# Side-chain changes in a nanobody designed against a DUF2442 domain-containing protein

The target was a bacterial DUF2442 domain-containing protein.

Target sequence: MLISVKDVKPLKNYELLLSFDNCEMRIFDMKPYLNKGIYKELKDVTLFESVKVSFDSIEWKNHIDIDPEFLYFKSKPYLI

Starting nanobody, numbered sequentially along the chain: EVQLVESGGGLVQAGGSLRLSCVASGITDPDAALAWYRQPPGNERDWVATILRKGTQYADSVKGRFTVSRDNAKNTLYLQMNSLEPEDTATYYCWDVQNKIWGQGTLVTVSS

Folding the sequences together gives this model.
Amino acid sequence: MLISVKDVKPLKNYELLLSFDNCEMRIFDMKPYLNKGIYKELKDVTLFESVKVSFDSIEWKNHIDIDPEFLYFKSKPYLI
Amino acid sequence: EVQLVESGGGLVQAGGSLRLSCVASGITDPDAALAWYRQPPGNERDWVATILRKGTQYADSVKGRFTVSRDNAKNTLYLQMNSLEPEDTATYYCWDVQNKIWGQGTLVTVSS
């Protein structure tokens, strides 16, 4: 699947607002992953908030990244 | 404390244009995710647009007709609405995605 993250905004409670190149906006909940391996570092709110788009996905300041397909399929449509 | 106050609504004829404003006091992030929603009479609130630094998105029904922008010096989100149709009649709301705060809404009525 060819999917790219176009923009990312860190939200409260370890959520990410994601804009994808297919014109969808989605919410990704990072909390289930915060006890796993290198993602444990993201519990630091300052580090979590450092997220930016990198190539076709996202990256934090410590160079942790996530596959864009994983972000897409594990996120939920942004609905109010 | 974050507060959102919409203005600029009114009565406009089909084909016309209108610009809505949302003053977002208390927001210091120049890239804050802010959105416009609308509630047609007797219906649920529908998403209109969300402004992001690179990934601004629009609902299909308004694409090409509506433009969202911001002026951070004035803490104001704008919705420029062109080629208005009677189906655009609604109360328009500003939404702060991060703080989950609504404005009070501003009524737009598009007449034939």
């Amino acid at each position: 699947m060819l999917i790219s993250v176009k923009d990312v905004k860190p939200l409260k409670n370890y959520e990410l607002l994601l804009s994808f190149d297919n014109c969808e906006m989605r919410i990704f909940d990072m909390k289930p992953y915060l006890n796993k391996g290198i993602y444990k570092e993201l519990k630091d709110v300052t580090l979590f908030e450092s997220v930016k788009v990198s190539f076709d996905s996202i990256e934090w300041k410590n160079h942790i990244d996530i596959d864009p397909e994983f972000l897409y399929f594990k996120s939920k449509p942004y609905l109010i | 404390e974050v507060q959102l106050v919409e203005s600029g609504g009114g009565l406009v004829q089909a084909g016309g244009s209108l610009r809505l404003s949302c003053v977002a006091s208390g927001i210091t992030d120049p890239d804050a995710a802010l959105a416009w929603y609308r509630q047609p009479p007797g219906n649920e609130r529908d998403w209109v647009a969300t402004i992001l630094r690179k990934g601004t998105q629009y609902a299909d029904s308004v694409k090409g007709r509506f433009t969202v922008s911001r002026d951070n010096a004035k803490n104001t989100l704008y919705l420029q609405m062109n080629s208005l149709e009677p189906e655009d009649t609604a109360t328009y709301y500003c939404w702060d995605v991060q703080n989950k705060i609504w404005g009070q809404g501003t009524l737009v009525t598009v007449s034939s």

All structures and binding outcomes below are computational predictions, and none has been measured.

## Round 1: K54G

The predicted effect of K54G was to reduce target engagement relative to the starting design, which remained the incumbent (the best design so far). Binder Lys54, in CDR2, had packed against target Asp7 and hydrogen-bonded to it through the backbone. The variant could not be placed confidently. Glycine retains the backbone groups, so lost packing or added loop flexibility may have been responsible.

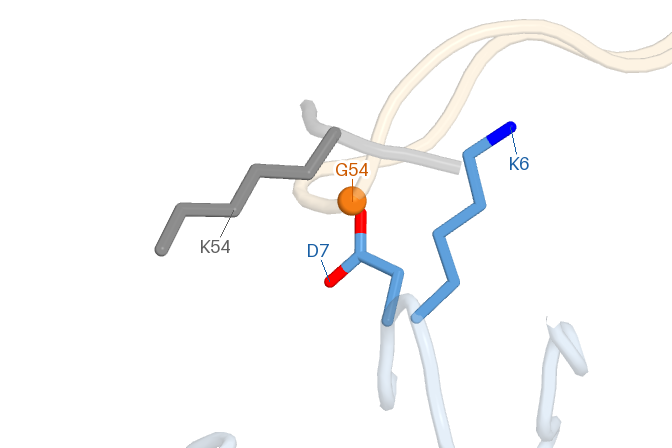
K54G overlaid on the earlier pose near target Lys6 and Asp7, with the old side chain gray, the new one orange and target residues blue. Dashes in these pictures mark polar contacts in a single prediction; the description keeps to bonds found in a majority of the models.

## Round 2: L52Y

The complex bearing L52Y was predicted to be looser than the incumbent's. Leu52, in the binder's CDR2, had rested against target Asp7, whereas tyrosine yielded no reliable pose. The larger, rigid ring may have fitted this spot poorly.

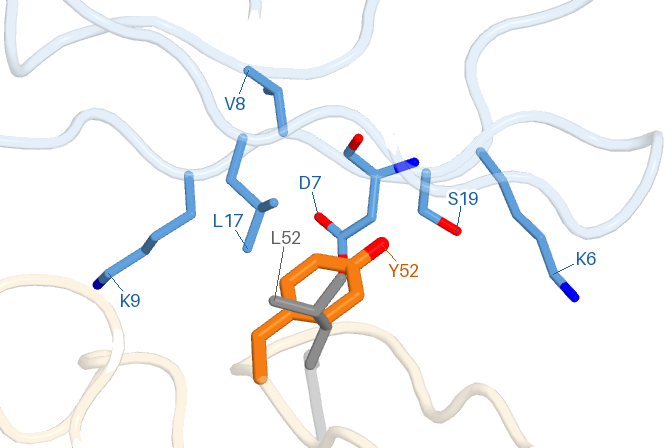
L52Y overlaid on the earlier pose, with target Asp7, Lys9, Leu17 and Ser19.

## Round 3: W95I

The W95I variant was expected to lose affinity. The binder's CDR3 residue Trp95 had hydrogen-bonded to target Tyr78 and packed against target Ile80. Isoleucine lacks both the hydrogen-bond donor and the broad ring, which may explain why the variant's position was uncertain.

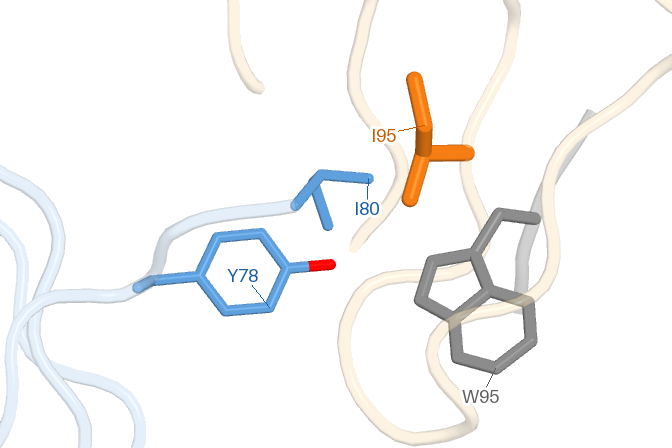
W95I beside target Tyr78 and Ile80.

## Round 4: W95Y

Predicted binding after W95Y was worse than the incumbent's, again without a dependable pose. Tyrosine offers a ring and a donor, but in a different geometry. Both results suggested that tryptophan's particular shape suited target Tyr78 and Ile80, and the binder kept Trp95.

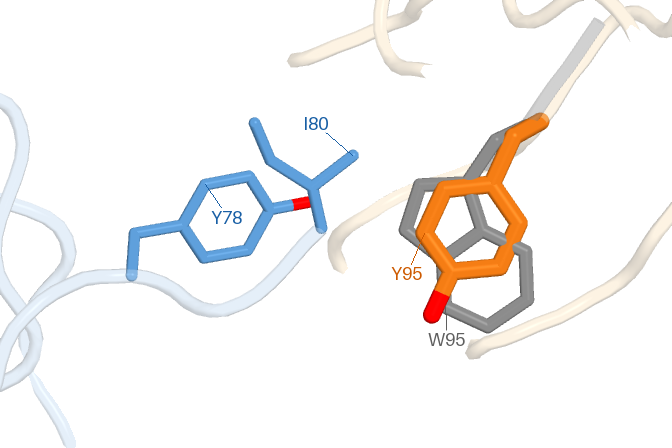
W95Y beside target Tyr78 and Ile80.

## Round 5: A33Q

Introduced into the incumbent, A33Q impaired modelled binding. Ala33, in the binder's CDR1, had only grazed target Lys9 and Leu17. No convincing complex emerged with glutamine, perhaps because there was little room for a longer polar side chain.

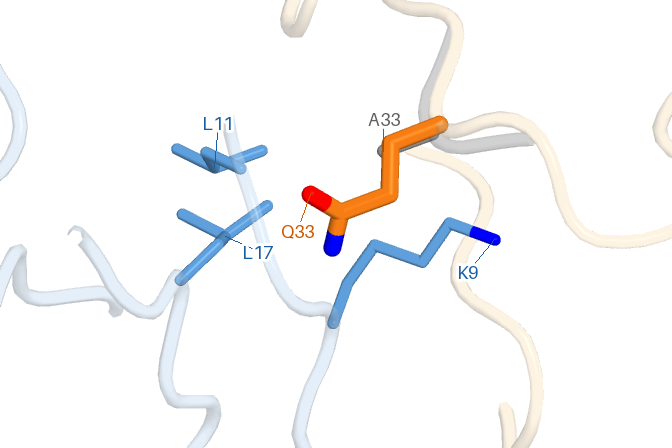
A33Q overlaid on the earlier pose, with target Lys9, Leu11 and Leu17.

## Round 6: D31L

Modelling suggested that the binder lost affinity upon D31L. Its CDR1 residue Asp31 had made a backbone hydrogen bond to target Lys9, and the leucine variant had no trustworthy pose. Loss of a negative charge near the lysine was one possible cause.

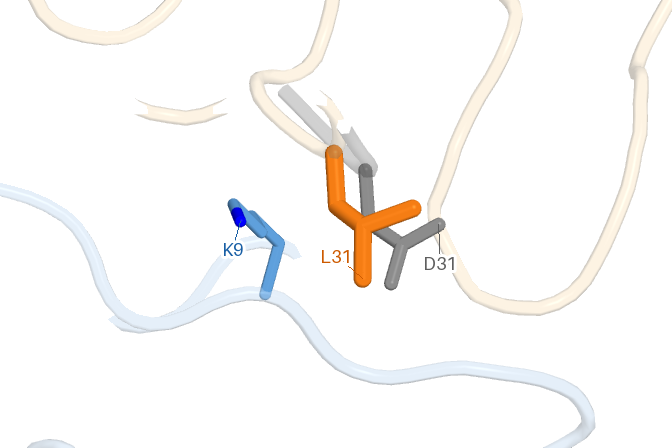
D31L overlaid on the earlier pose near target Lys9.

## Round 7: D31Y

The computed effect of D31Y was weaker target engagement, and placement was again uncertain. Tyrosine, like leucine, is neutral and larger than aspartate. Either could still supply a backbone bond to target Lys9, so charge or local loop shape probably mattered. The binder retained Asp31.

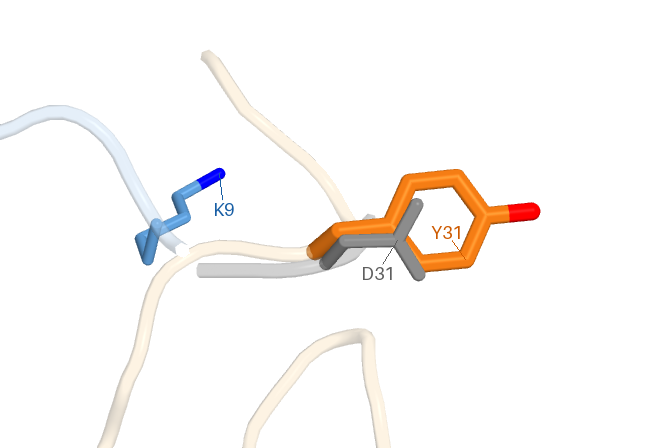
D31Y overlaid on the earlier pose near target Lys9.

## Round 8: R53V + G55H

The complex bearing R53V + G55H was predicted to be tighter, and this variant became the incumbent. In the binder's CDR2, Val53 kept arginine's backbone hydrogen bond to target Asp7 and added packing against target Lys9. His55 kept glycine's backbone bond to target Asp7 and lost that to Ser19, but packed against target Lys6 and Asp7 and hydrogen-bonded to the Lys6 backbone. Binder Leu52 also reached target Leu17.

Removing a positive charge near the target's lysines and adding contact surface could each have helped, but their contributions could not be separated.

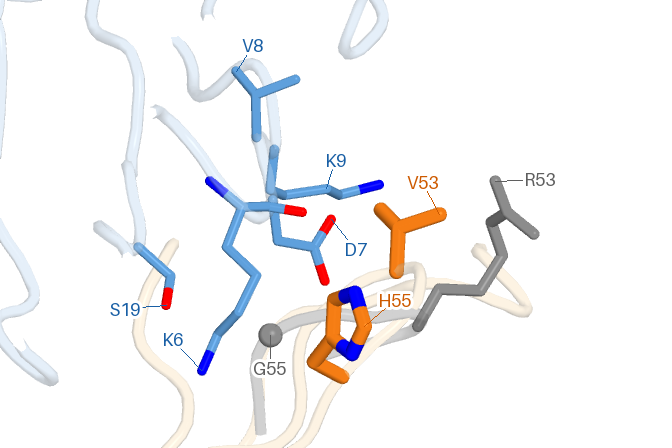
R53V + G55H with target Lys6, Asp7, Val8, Lys9 and Ser19.

## Round 9: D29Q

The D29Q variant was expected to have lower affinity than the incumbent. Asp29, in the binder's CDR1, had formed a salt bridge with target Lys9, whereas neutral glutamine made no persistent contact. A new backbone hydrogen bond from binder Pro30 to that lysine apparently did not replace the charge pair.

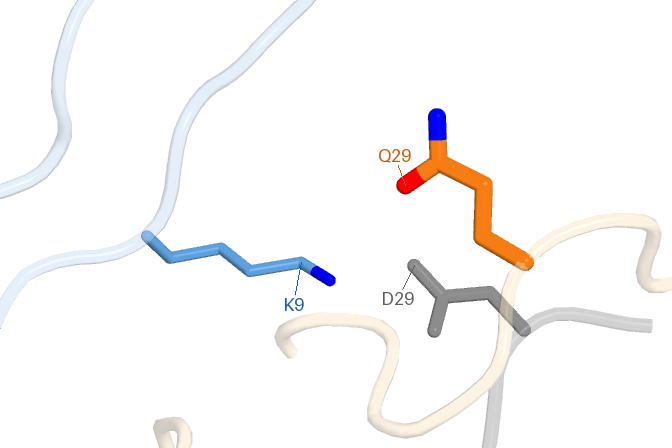
D29Q beside target Lys9.

## Round 10: L52I

Predicted binding after L52I was far worse than the incumbent's. Binder Leu52 had packed against target Asp7 and Leu17, but its isomer could not be docked with confidence. Isoleucine branches closer to the backbone, so this position seemed to require a specific shape as well as hydrophobicity.

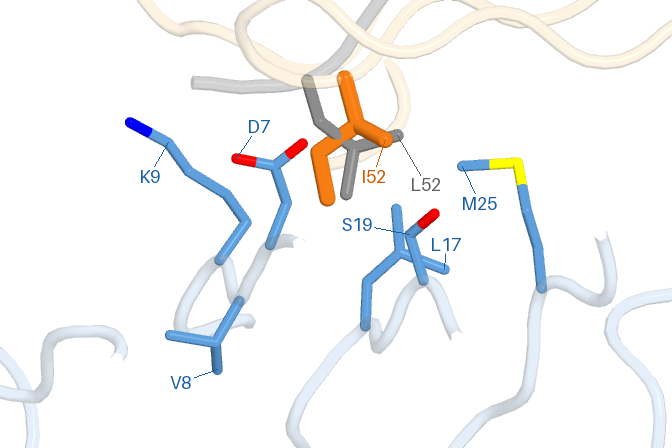
L52I with target Asp7, Lys9, Leu17, Ser19 and Met25.

## Round 11: T50Y

Swapped into the incumbent, T50Y greatly boosted modelled binding and was carried forward. Thr50, in the binder's CDR2, had touched only target Met25. Tyrosine packed against target Ser19, Cys23, Met25 and Ile80 and hydrogen-bonded to the backbone of target Cys23 and Glu24. Binder Val53 also gained packing against target Asp7. The ring probably filled space that threonine had left empty, with its hydroxyl able to engage exposed backbone groups.

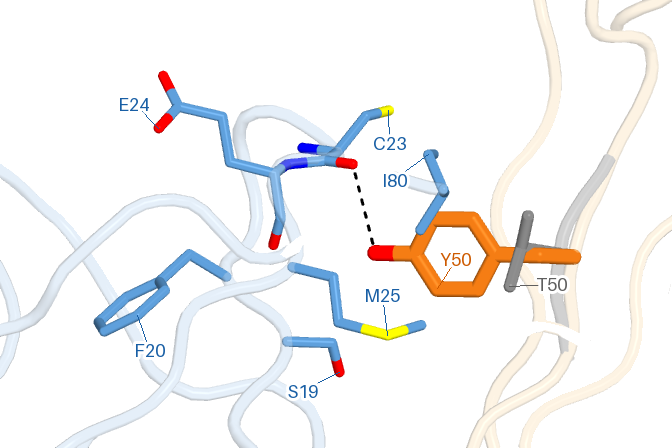
T50Y with target Ser19, Cys23, Glu24, Met25 and Ile80, the old binder overlaid on the new pose.

## Round 12: L52D

Modelling indicated a large loss of affinity upon L52D. Binder Leu52 had by then packed against target Asp7, Lys9, Leu17, Leu18 and Ser19. Aspartate retained only the Lys9 packing and formed a salt bridge there, but lay near the like charge of target Asp7.

The pose shifted. Binder Asp31 also paired with target Lys9 and approached Asp7, while binder Asp29 lost its salt bridge and binder Tyr37 and Tyr50 lost packing against target Ile80 and Ser19, respectively. The new charge pairs apparently could not offset the repulsion and the loss of leucine's fit.

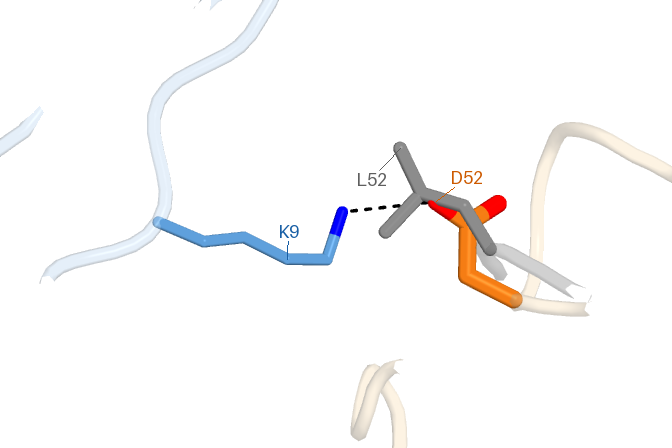
L52D beside target Lys9, the old binder overlaid on the new pose.

## Round 13: D29W + L52S

The predicted effect of D29W + L52S was a sharp fall in target engagement, with no credible pose. Tryptophan removed the charge with which binder Asp29 had paired with target Lys9, and serine removed most of the packing surface of binder Leu52. Earlier rounds had shown both positions to be sensitive, so neither change could be blamed alone.

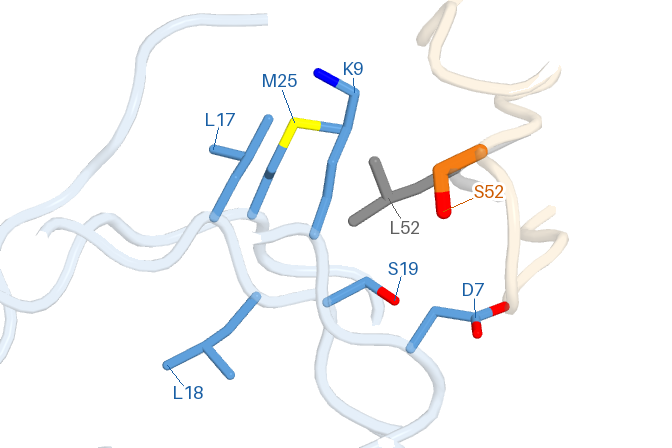
L52S overlaid on the earlier pose, with target Asp7, Lys9, Leu17, Leu18, Ser19 and Met25.

## Round 14: V97I

The complex bearing V97I was computed to be tighter, and the variant became the incumbent. Val97, in the binder's CDR3, had packed against target Tyr78 and Ile80. Isoleucine preserved these contacts and reached target Met25. Its extra carbon plausibly filled this hydrophobic patch more completely.

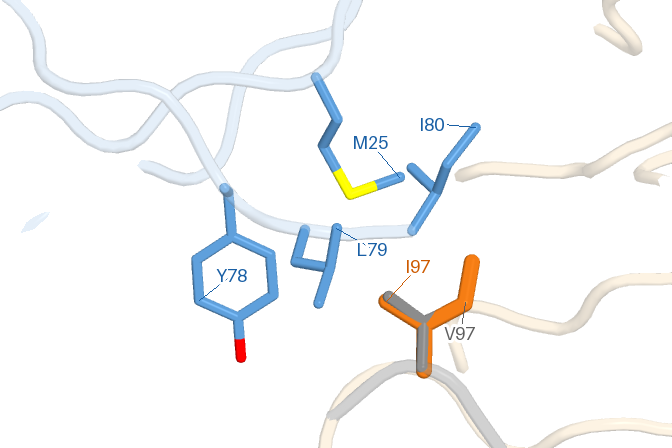
V97I with target Met25, Tyr78, Leu79 and Ile80.

## Round 15: Q57N

The Q57N variant was expected to keep about the same affinity, and the incumbent stood. Gln57, in the binder's CDR2, had hydrogen-bonded to the backbone of target Phe20. The shorter asparagine bonded to target Lys6 instead, and both amides packed against target Cys23, although binder Trp47 lost its contact with that cysteine. The exchange of polar partners appeared roughly neutral.

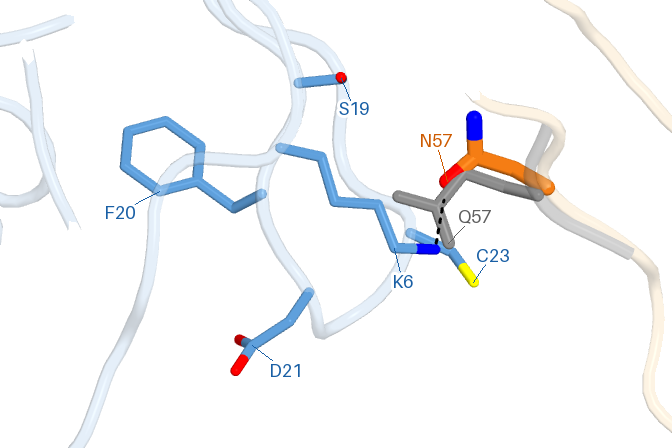
Q57N with target Lys6, Ser19, Phe20, Asp21 and Cys23.

## Round 16: Q98V

Predicted binding after Q98V was worse than the incumbent's. The binder's CDR3 residue Gln98 had hydrogen-bonded to target Lys9 and packed against target Leu17 and Tyr78. Valine merely packed against target Lys9 and Leu11. Elsewhere in the binder, Tyr50 and Ile97 gained hydrogen bonds, while Asp31 and Trp47 lost packing. Glutamine's reach and polar tip probably suited this mixed surface better.

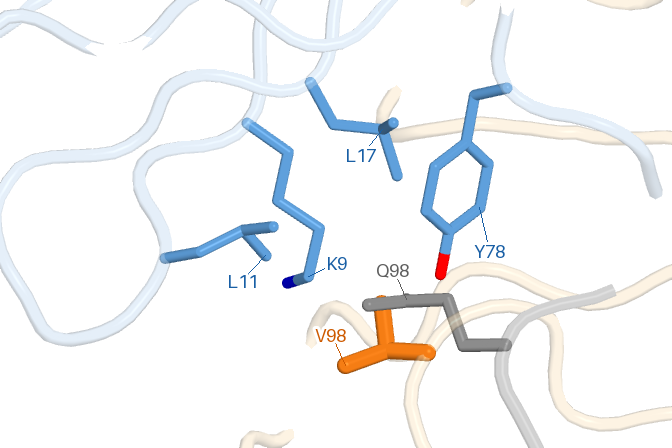
Q98V with target Lys9, Leu11, Leu17 and Tyr78.

## Round 17: Y50T + V53R

Placed in the incumbent, Y50T + V53R severely impaired modelled binding. Both changes restored starting residues. Binder Thr50 kept only the contact with target Met25, giving up tyrosine's wider packing and hydrogen bonds. Binder Arg53 formed a salt bridge with target Asp7 but replaced valine's packing on target Lys9 with a close like charge.

The pose moved, bringing binder Gln57 onto target Glu24 and Met25, while binder Asp31 and Trp47 lost packing. Round 11 suggested that removing tyrosine was costly, but arginine's share remained unresolved.

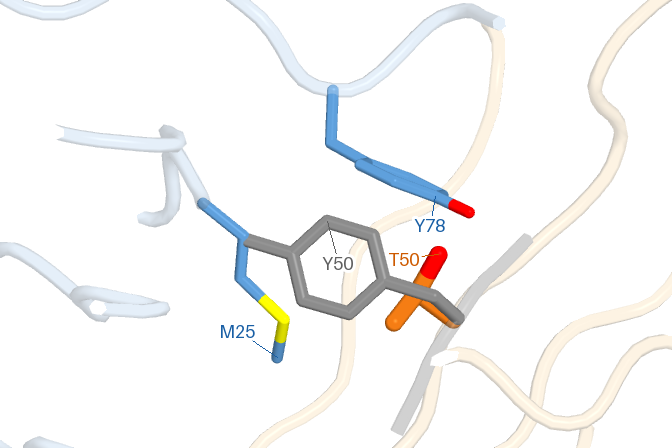
Y50T with target Met25 and Tyr78, the old binder overlaid on the new pose.

## Round 18: H55A

Modelling suggested that the binder gained affinity upon H55A, and the change was kept. Alanine gave up histidine's hydrogen bonds to the target Asp7 side chain and Lys6 backbone, but packed against both residues and retained the backbone bond to Asp7. Binder Tyr50 and Gln57 each gained a hydrogen bond to target Ser19, while binder Leu52 lost contact with target Asp7.

The smaller side chain may have let CDR2 settle more favorably. The histidine from round 8 was thus dispensable, although alanine was never compared directly with glycine.

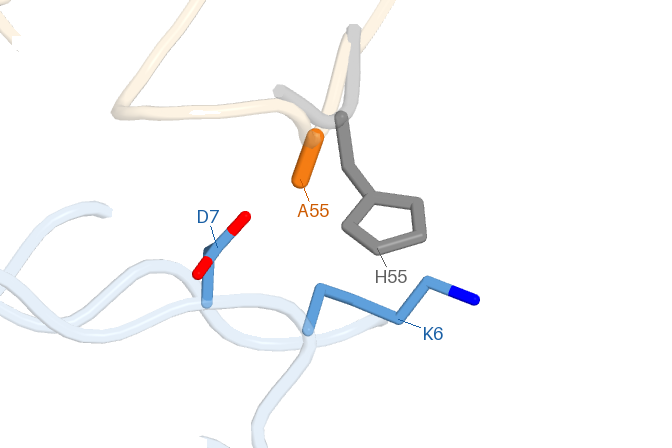
H55A beside target Lys6 and Asp7.

## Round 19: L52W + Y58W

The computed effect of L52W + Y58W was much weaker target engagement, and the complex could not be modelled reliably. Binder Leu52 had packed against target Lys9, Leu17, Leu18, Ser19 and Met25, whereas binder Tyr58, also in CDR2, had only brushed target Cys23. Crowding at position 52 would be consistent with its intolerance of other shapes, but an effect of Y58W could not be excluded.

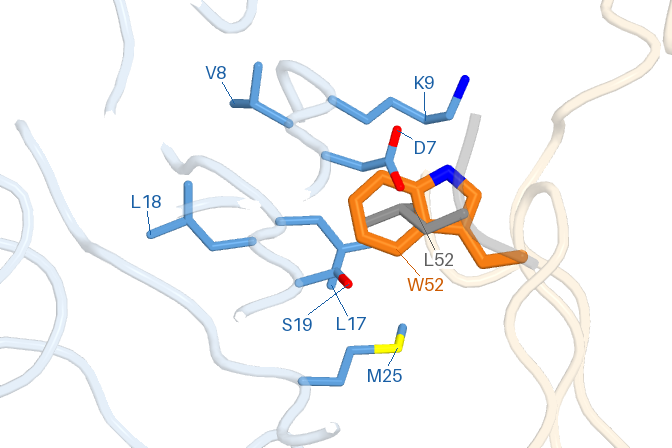
L52W overlaid on the earlier pose, with target Asp7, Lys9, Leu17, Leu18, Ser19 and Met25.

## Final design and target preferences

The best design came from round 18 and carried T50Y + R53V + G55A + V97I. It was predicted to bind far better than the starting nanobody, and its interface was modelled with confidence.

Final sequence: EVQLVESGGGLVQAGGSLRLSCVASGITDPDAALAWYRQPPGNERDWVAYILVKATQYADSVKGRFTVSRDNAKNTLYLQMNSLEPEDTATYYCWDIQNKIWGQGTLVTVSS

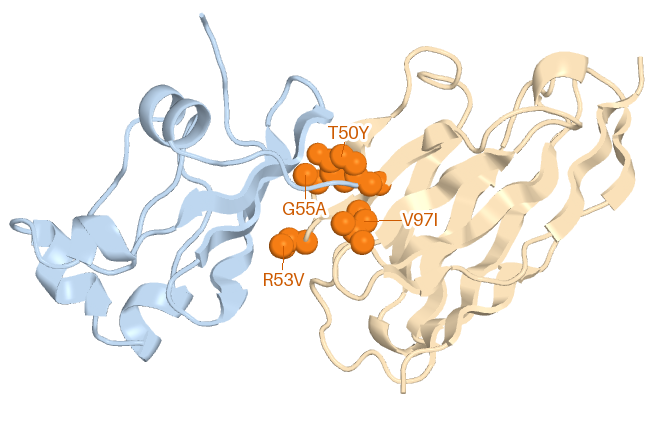
The final complex, with the target pale blue, the binder pale orange and side chains that differ from the start as orange spheres.

The predictions favored close packing across the target's strands and onto its C-terminal loop. Binder position 50 was best served by tyrosine, which combined a ring over target Cys23, Met25 and Ile80 with hydrogen bonding. Position 52 called for leucine against target Lys9, Leu17 to Ser19, and Met25. Isoleucine at binder position 97 extended hydrophobic coverage of target Met25, Tyr78 and Ile80, alongside binder framework residues Tyr37 and Trp47 on Ile80.

Around target Lys9, the models favored an acidic partner at binder position 29, aspartate at 31 and a long polar amide at 98. Near target Asp7, the best design used compact Val53 and Ala55 and retained Lys54, with backbone hydrogen bonds from the last two. Either amide was tolerated at binder position 57.

The predictions argued against replacing binder Leu52, even with its isomer, and against glutamine at 33 or glycine at 54. They also disfavored replacing binder Trp95, although this was tested only in the starting design and it was not among the final contacts. Finally, they gave no support to trading packing for salt bridges near target Asp7 and Lys9, where a charge attracted to one residue lay close to a like charge on the other.